Substitutions in a nanobody against a ketosteroid isomerase-like protein

The target is a ketosteroid isomerase-like protein from Nonomuraea, or possibly one domain of it. The site lies where a helix, several strands and neighboring loops meet, and it mixes nonpolar and acidic side chains.

Target sequence: MTKNVIDDFNAAFRTHDPSGLPALVAADCALENVDGAAYTGPGEALRFWSALAADETLTWTVEDVSVLGDQAVIRWRFASGGAVTRGLNLMRLRDGLIAEATGYLKVGME

Starting nanobody: EVQLVESGGGLVQAGGSLRLSCVASGIRGILVSMAWYRQPPGNERDWVATIFLSPTSYADSVKGRFTVSRDNAKNTLYLQMNSLEPEDTATYYCWDKIRKIWGQGTLVTVSS

Predicted structure:
Amino acid sequence: MTKNVIDDFNAAFRTHDPSGLPALVAADCALENVDGAAYTGPGEALRFWSALAADETLTWTVEDVSVLGDQAVIRWRFASGGAVTRGLNLMRLRDGLIAEATGYLKVGME
Amino acid sequence: EVQLVESGGGLVQAGGSLRLSCVASGIRGILVSMAWYRQPPGNERDWVATIFLSPTSYADSVKGRFTVSRDNAKNTLYLQMNSLEPEDTATYYCWDKIRKIWGQGTLVTVSS
Repeated sequence: MTKNVIDDFNAAFRTHDPSGLPALVAADCALENVDGAAYTGPGEALRFWSALAADETLTWTVEDVSVLGDQAVIRWRFASGGAVTRGLNLMRLRDGLIAEATGYLKVGME
Repeated sequence: EVQLVESGGGLVQAGGSLRLSCVASGIRGILVSMAWYRQPPGNERDWVATIFLSPTSYADSVKGRFTVSRDNAKNTLYLQMNSLEPEDTATYYCWDKIRKIWGQGTLVTVSS
């Protein structure tokens, strides 16, 4: 259940097709993004993720997914223009939908 | 050693357009979370627009007139300002929200 929702979420970014995201994200989903910005209003997290997934200039790669119960950690990287950024999202599901997400950015060293 | 340098400010008549640039030096990575702020003479810095990779948001006062964009290969953030009004007169700053660094600012003066 949790793994399938997360795999479908990640696929939207991999394929740049956000059309499946509304079925995966709770209407009241709360996102705290890697920069501290909060997307907690109705549909805000969904709109943010939809715009990000649709960006064909970014290459999304999932480095790992760890699942524990209704929580998952997605370790990801974005690549664009020869540059890379890496991070992770802590995701929590409620009733089979993504209801909370907290993003963290990896900084520094190799 | 990371620095942000704005350019493109100047004097423009009301109704005109300007494009501001913010070039990041000392980095080779993606400018992940960036914003434009402006400081009208004698006032506090006000938020103008934010871009996180590609999603954008705008202050109500500039929505429809200003567009933020980025060129990842050049580590450059842009602010296209159209239909300028005298109330847009300010020093414009770019802000790197992750690294918490400000640029030096570029002055925009819109004459009536």

Nothing here is measured in an experiment; all structures and binding effects are computational predictions. Residues are numbered sequentially along each chain, not by an antibody scheme. Each mutant is built on and compared with the best design so far, called the current lead, which is initially the starting nanobody. Substitutions always refer to the nanobody.

1. The model says Ile30Val + Ser57Phe strengthens the interface. In CDR1, Ile30 lies against target Ala79, Ala83 and Val84, whereas the smaller valine meets Phe78 and Ala83. In CDR2, Ser57 has no lasting contact, but phenylalanine reaches target Tyr39, a plausible aromatic pairing. Elsewhere, nanobody Arg70 gains a salt bridge to target Asp55, and contacts with target Thr85 and Leu52 lapse. Either substitution could be responsible, and both enter the current lead.

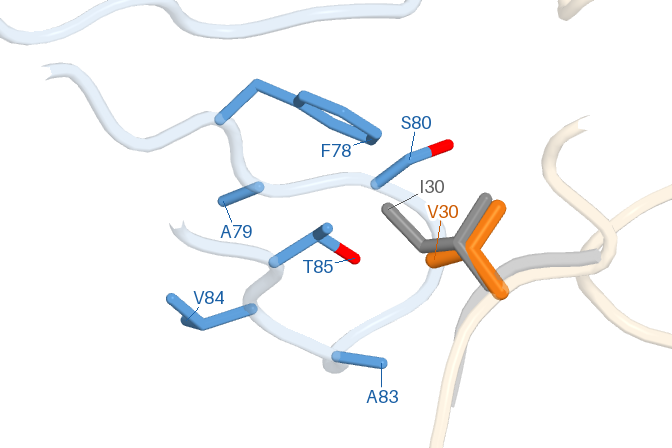
Ile30Val near target Phe78, Ala83 and Val84, with the old side chain gray, the new one orange and target residues blue. Dashes in these pictures mark polar contacts in a single prediction; a bond that most other predictions lack is treated as absent in the text.

2. According to the structural model, Leu53Tyr + Pro55Val in CDR2 decreases binding. Tyr53 keeps leucine's contacts with target Leu52, Leu58 and Phe78 and adds a hydrogen bond to Thr85. Val55 adds target Leu52 to proline's partners, Phe48 and Ala51. However, nanobody Val30, Phe52 and Arg70 lose their contacts with target Phe78, Asp35 and Asp55, respectively, so the local gains may cost a good fit nearby.

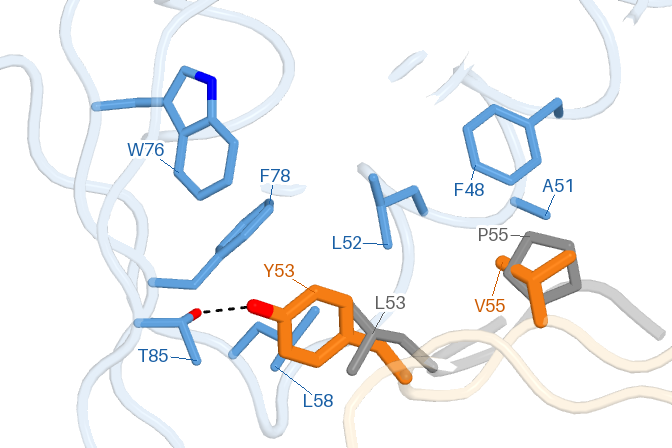
Leu53Tyr + Pro55Val with target Phe48, Ala51, Leu52, Leu58, Phe78 and Thr85.

3. If Phe52Tyr + Arg99His is made, binding is predicted to be poorer. In CDR2, tyrosine keeps phenylalanine's contacts with target Asn33, Val34, Asp35 and Phe48. In CDR3, the shorter, mostly uncharged histidine gives up arginine's salt bridge to target Glu110. That loss is a plausible cause, although contacts also shift around nanobody Val30, Leu53 and Pro55.

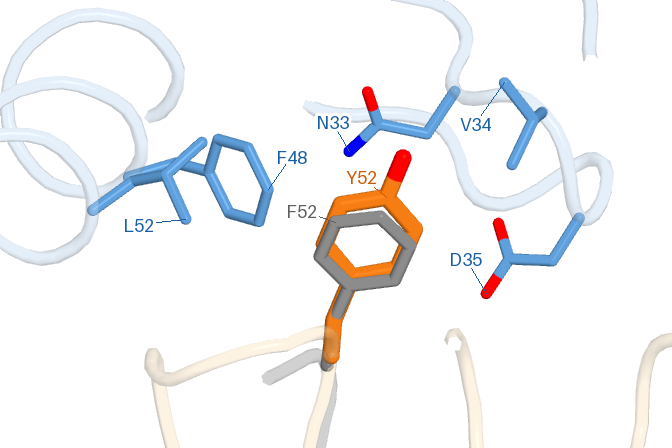
Phe52Tyr beside target Asn33, Val34, Asp35 and Phe48.

4. With the current lead as the baseline, Leu53Ile + Ser54Arg sharply lowers predicted affinity. The model cannot place this mutant reliably, so its contacts are unknown. In the lead, Leu53 sits in the nonpolar patch of target Leu52, Leu58 and Phe78, and Ser54 hydrogen-bonds to target Asp55. Arginine complements that acid in charge but may be too long, while isoleucine branches closer to the backbone than leucine.

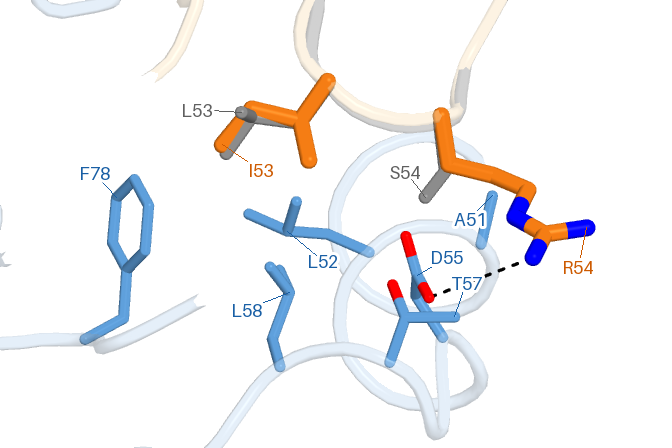
Leu53Ile + Ser54Arg near target Leu52, Asp55, Leu58 and Phe78.

5. The model says Leu53Met + Ser54Trp greatly weakens the interface. Again, no dependable bound arrangement emerges. Methionine preserves the nonpolar character of position 53, but tryptophan replaces the small hydroxyl beside target Asp55 with a bulky ring system. Crowding there is a reasonable guess, though the pair does not isolate it.

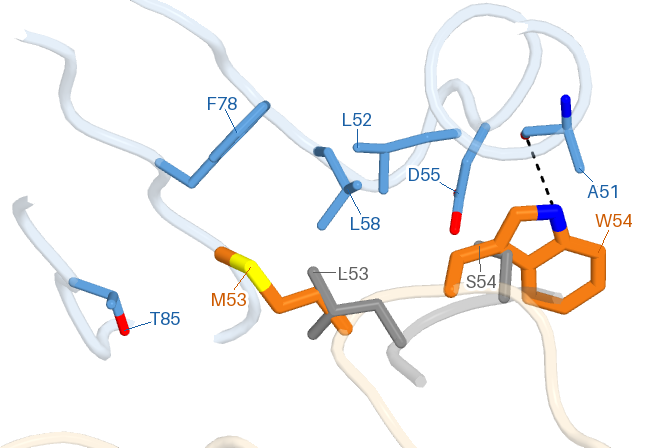
Leu53Met + Ser54Trp near target Leu52, Asp55, Leu58 and Phe78.

6. According to the structural model, Gly29Tyr + Leu53Glu decreases binding severely, leaving the nanobody's placement uncertain. Gly29 in CDR1 only grazes target Ala83, and tyrosine there adds bulk and restricts the backbone. Glutamate at position 53 would bring a charge into the nonpolar patch, where shedding its water is probably costly.

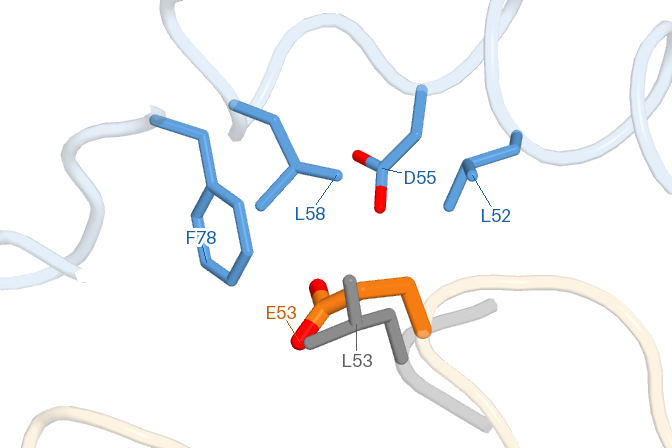
Leu53Glu, overlaid on the earlier design's pose, with target Leu52, Asp55, Leu58 and Phe78.

7. If Pro55Val + Thr56Pro is made, binding is predicted to be better. Val55 touches target Phe48 and Ala51 just as proline does, and neither residue at position 56 holds on to the target. Nanobody Arg70 even loses its salt bridge, so the contacts do not explain the gain. Moving the proline along by one position may favor a useful CDR2 shape. Both substitutions join the current lead.

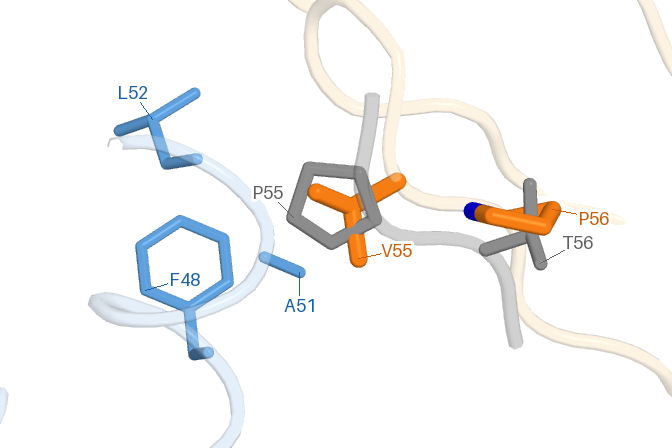
Pro55Val + Thr56Pro beside target Phe48, Ala51 and Leu52.

8. Relative to this new lead, Leu53Glu + Ile98Lys lowers predicted affinity steeply, and the complex cannot be modelled with confidence. Ile98 in CDR3 normally rests against target Val34, Asp35 and Leu105. Lysine might pair with the aspartate, but both substitutions put charges where hydrocarbon side chains cover largely nonpolar surface.

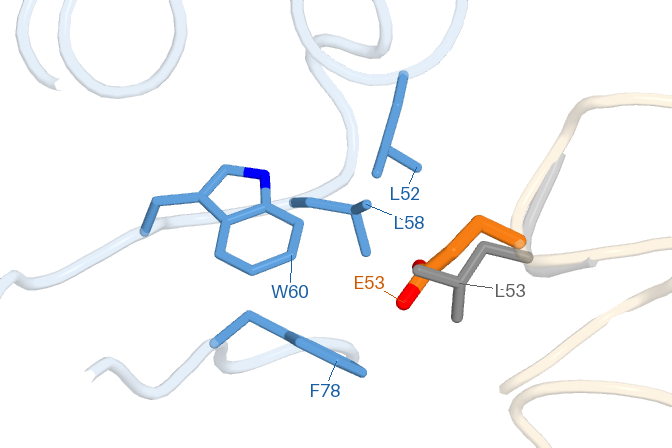
Leu53Glu, overlaid on the earlier design's pose, with target Leu52, Leu58, Trp60 and Phe78.

9. The model says Val30Ile + Val55Pro greatly weakens the interface. With no trustworthy placement, the fate of the contacts from Val30 to target Phe78 and Ala83, and from Val55 to Phe48 and Ala51, is unknown. Both substitutions restore starting residues, which suggests that context matters. Pro55 now directly precedes Pro56, and adjacent prolines may constrain CDR2 too tightly.

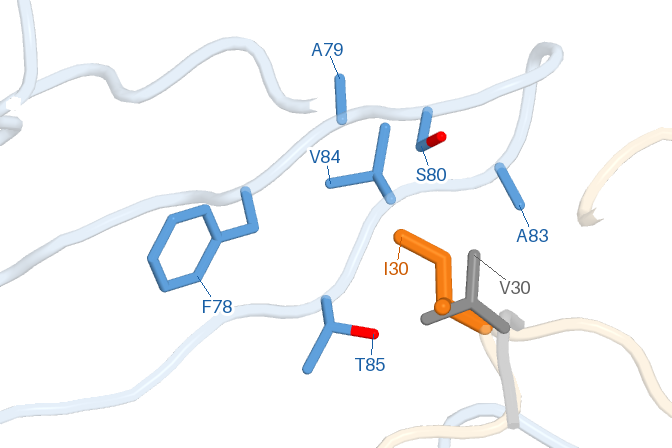
Val30Ile near target Phe78, Ala83, Val84 and Thr85.

10. According to the structural model, Val30Glu + Val32Leu in CDR1 decreases binding. Glu30 keeps target Phe78 but loses Ala83. Val32 only skims target Val34, Phe78, Thr85 and Leu105, while leucine settles more firmly against all but Val34. The added packing may be outweighed by a carboxylate next to an aromatic ring.

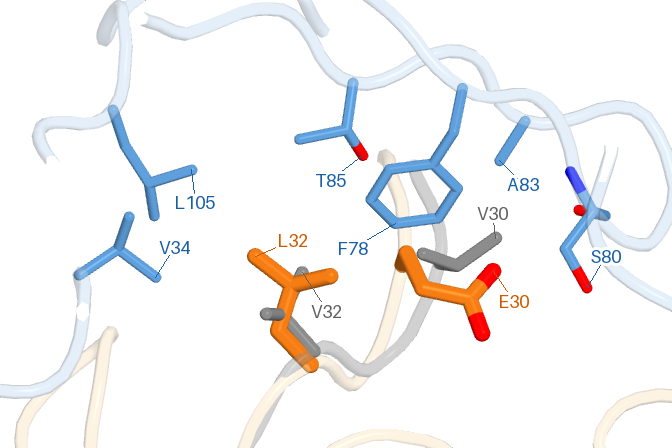
Val30Glu + Val32Leu with target Val34, Phe78, Ala83, Thr85 and Leu105.

11. If Ser54Tyr + Arg99Tyr is made, binding is expected to be much poorer. Tyr54 leans on target Leu58 instead of hydrogen-bonding to Asp55, and Tyr99 offers nothing in place of the salt bridge to target Glu110. Nanobody Phe52 and Val55 also lose target Asp35 and Phe48, respectively. Aromatic bulk seems a poor exchange for these polar links.

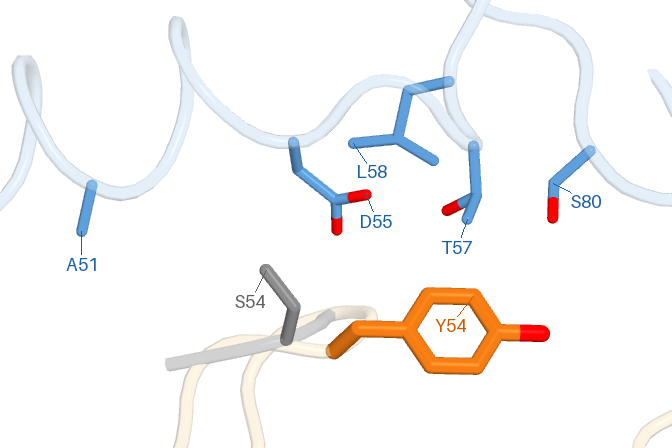
Ser54Tyr near target Asp55, Thr57 and Leu58.

12. With the current lead as the baseline, Val30Phe + Ile98Val markedly lowers predicted affinity. Phe30 adds target Val84 and Thr85 to valine's partners, and nanobody Val32 and Asn72 also gain packing. The shorter Val98 keeps target Leu105 but no longer reaches Val34 or Asp35. The loss in CDR3 may dominate, or the large ring may fit badly despite touching more.

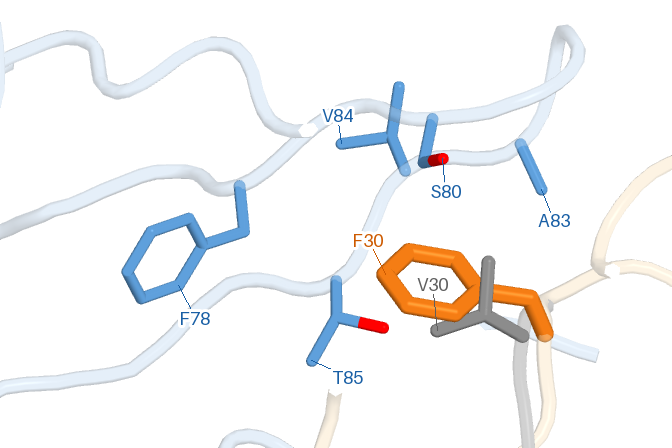
Val30Phe against target Phe78, Ala83, Val84 and Thr85.

13. The model says Ser33Asn + Ser54Val weakens the interface drastically, with no reliable docking. In the lead, Ser33 in CDR1 hydrogen-bonds to target Asp35, as Ser54 does to Asp55. Valine's side chain cannot donate such a bond, and asparagine would offer one from a different distance, so both links may be disturbed.

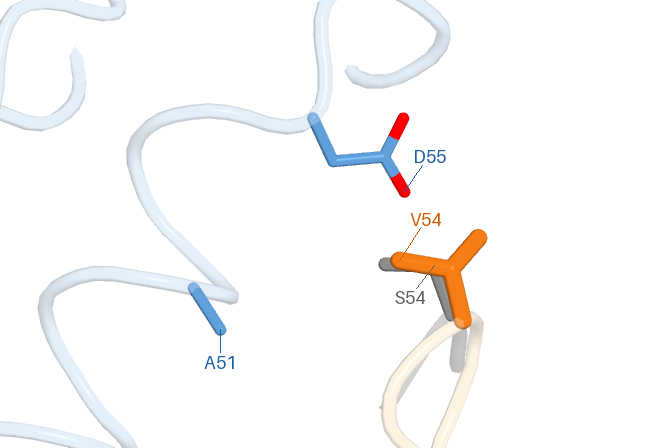
Ser54Val, overlaid on the earlier design's pose, with target Ala51 and Asp55.

14. According to the structural model, Arg28Ile + Ser33Trp greatly decreases binding, and the bound position is again unresolved. Arg28 in CDR1 hydrogen-bonds to the backbone of target Met109, lies against Glu110 and bonds to it through its own backbone. Isoleucine lacks arginine's reach and polar tip, and tryptophan probably crowds the space beside target Asp35.

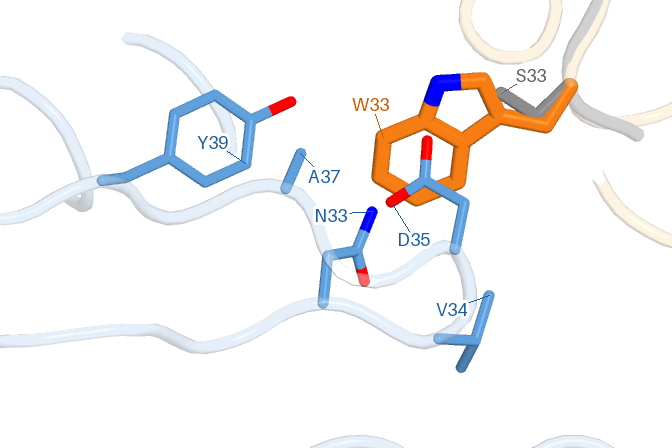
Ser33Trp, overlaid on the earlier design's pose, with target Asn33, Val34, Asp35 and Tyr39.

15. If Phe52Tyr + Leu53Asn is made, binding is predicted to be far poorer. Tyr52 trades target Asp35 for Leu52, and nanobody Val55 loses target Phe48. Asn53 touches the same target residues as leucine, but a polar amide presumably gains little from nonpolar neighbors. Keeping a contact need not preserve its value.

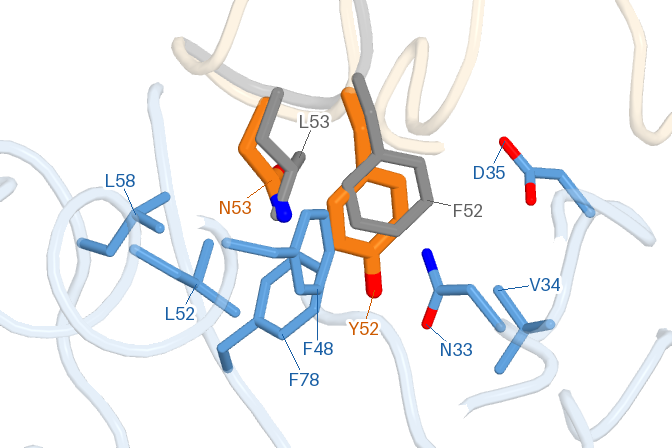
Phe52Tyr + Leu53Asn with target Val34, Asp35, Phe48, Leu52, Leu58 and Phe78.

16. Against the current lead, Val32Leu + Phe52Leu lowers predicted affinity substantially. Leu32 presses on target Thr85 and Leu105, and the backbone of nanobody Val30 gains a hydrogen bond to Thr85. Leucine at position 52 keeps target Asn33, Asp35 and Phe48 but swaps Val34 for Tyr39. The flat ring may be hard to replace, although Val32Leu also appears in mutant 10 and could share the blame.

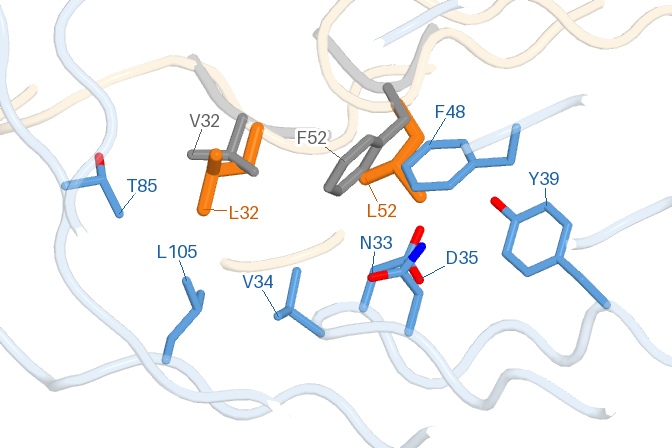
Val32Leu + Phe52Leu with target Val34, Asp35, Tyr39, Phe48, Thr85 and Leu105.

17. The model says Arg28Gln + Lys97Ser greatly weakens the interface. Gln28 lets go of target Met109 and Glu110. In CDR3, Lys97 forms a salt bridge with target Asp35, which serine only brushes. Nanobody Val55 also loses target Phe48. Removing long, positive side chains from acidic partners is the likely cost.

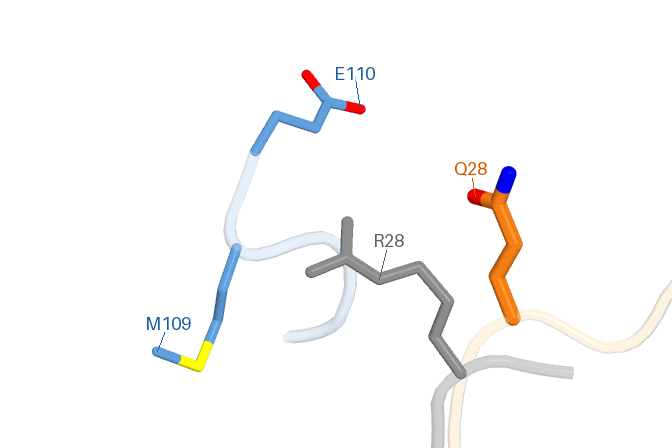
Arg28Gln near target Met109 and Glu110.

18. According to the structural model, Gly26Ser + Gly29Ile in CDR1 decreases binding. Position 26 loses a faint contact with target Glu110, and position 29 exchanges a faint one with Ala83 for another with Glu110. Such marginal changes explain little. The glycines may permit a loop shape that other residues adopt less easily.

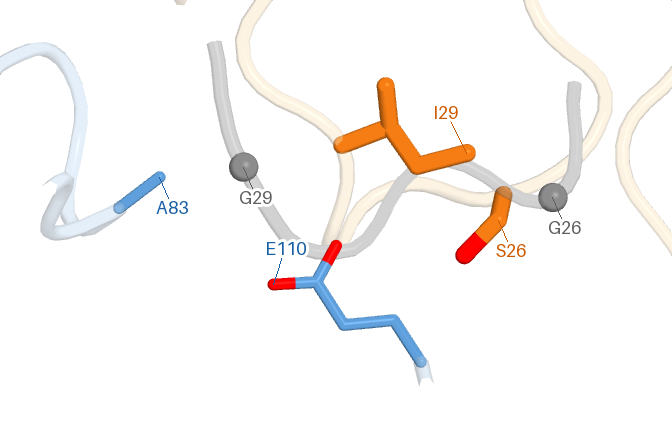
Gly26Ser + Gly29Ile with target Ala83 and Glu110.

19. If Phe52Val + Arg99Ser is made, binding is expected to be much poorer. Val52 retains only target Phe48, leaving Asn33, Val34 and Asp35, and Ser99 cannot make the salt bridge to target Glu110. New contacts from nanobody Val30 to target Thr85 and from Asn72 to target Ser80 apparently fail to compensate.

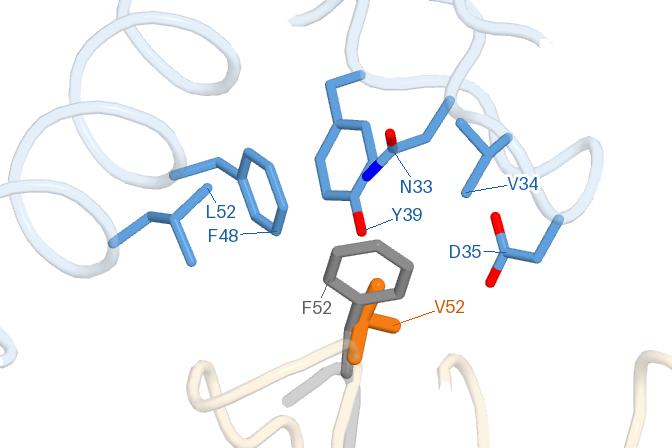
Phe52Val near target Asn33, Val34, Asp35 and Phe48.

The best design overall is mutant 7, which carries Ile30Val + Pro55Val + Thr56Pro + Ser57Phe. It is predicted to bind far better than the starting nanobody, with moderate confidence in the modelled interface.

Final nanobody: EVQLVESGGGLVQAGGSLRLSCVASGIRGVLVSMAWYRQPPGNERDWVATIFLSVPFYADSVKGRFTVSRDNAKNTLYLQMNSLEPEDTATYYCWDKIRKIWGQGTLVTVSS

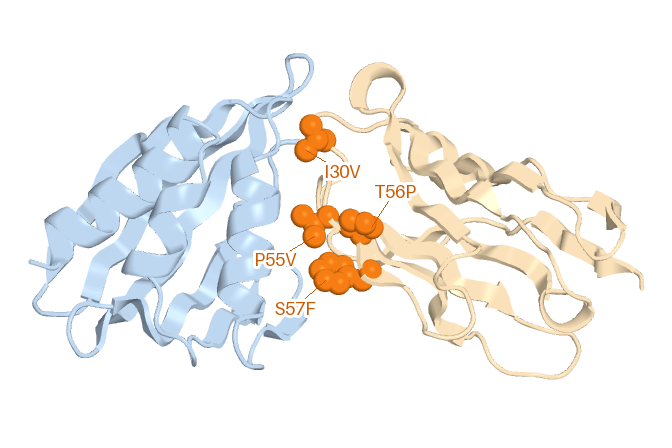
The final complex, with the target pale blue, the nanobody pale orange and the side chains that differ from the start as orange spheres.

For this target, the predictions favor a closely fitted nonpolar center, supplied mainly by CDR2. Nanobody Phe52 covers target Asn33 to Asp35 and Phe48, and Leu53 fills the patch of target Leu52, Leu58 and Phe78. Val55, followed by Pro56, meets target Phe48 and Ala51, while Phe57 reaches Tyr39. From the other loops, a compact Val30 lies against target Phe78 and Ala83, and Ile98 spans Val34 and Leu105.

The target's acids appear to want small hydrogen-bond donors and long positive side chains. Nanobody Ser33 and Lys97 pair with target Asp35, Ser54 with Asp55, and Arg99 with Glu110, while Arg28 holds Met109 and Glu110. In the framework, Asn72 keeps a hydrogen bond to target Ser80.

Because substitutions come in pairs, these preferences for single positions remain inferences. The predictions argue against enlarging Ser33 or Ser54, shrinking Phe52 or Ile98, putting polar or charged groups at positions 30 and 53, removing the positive side chains, replacing the CDR1 glycines, and placing prolines at both 55 and 56. They favor matching each side chain's size and chemistry to its partners over simply adding contacts.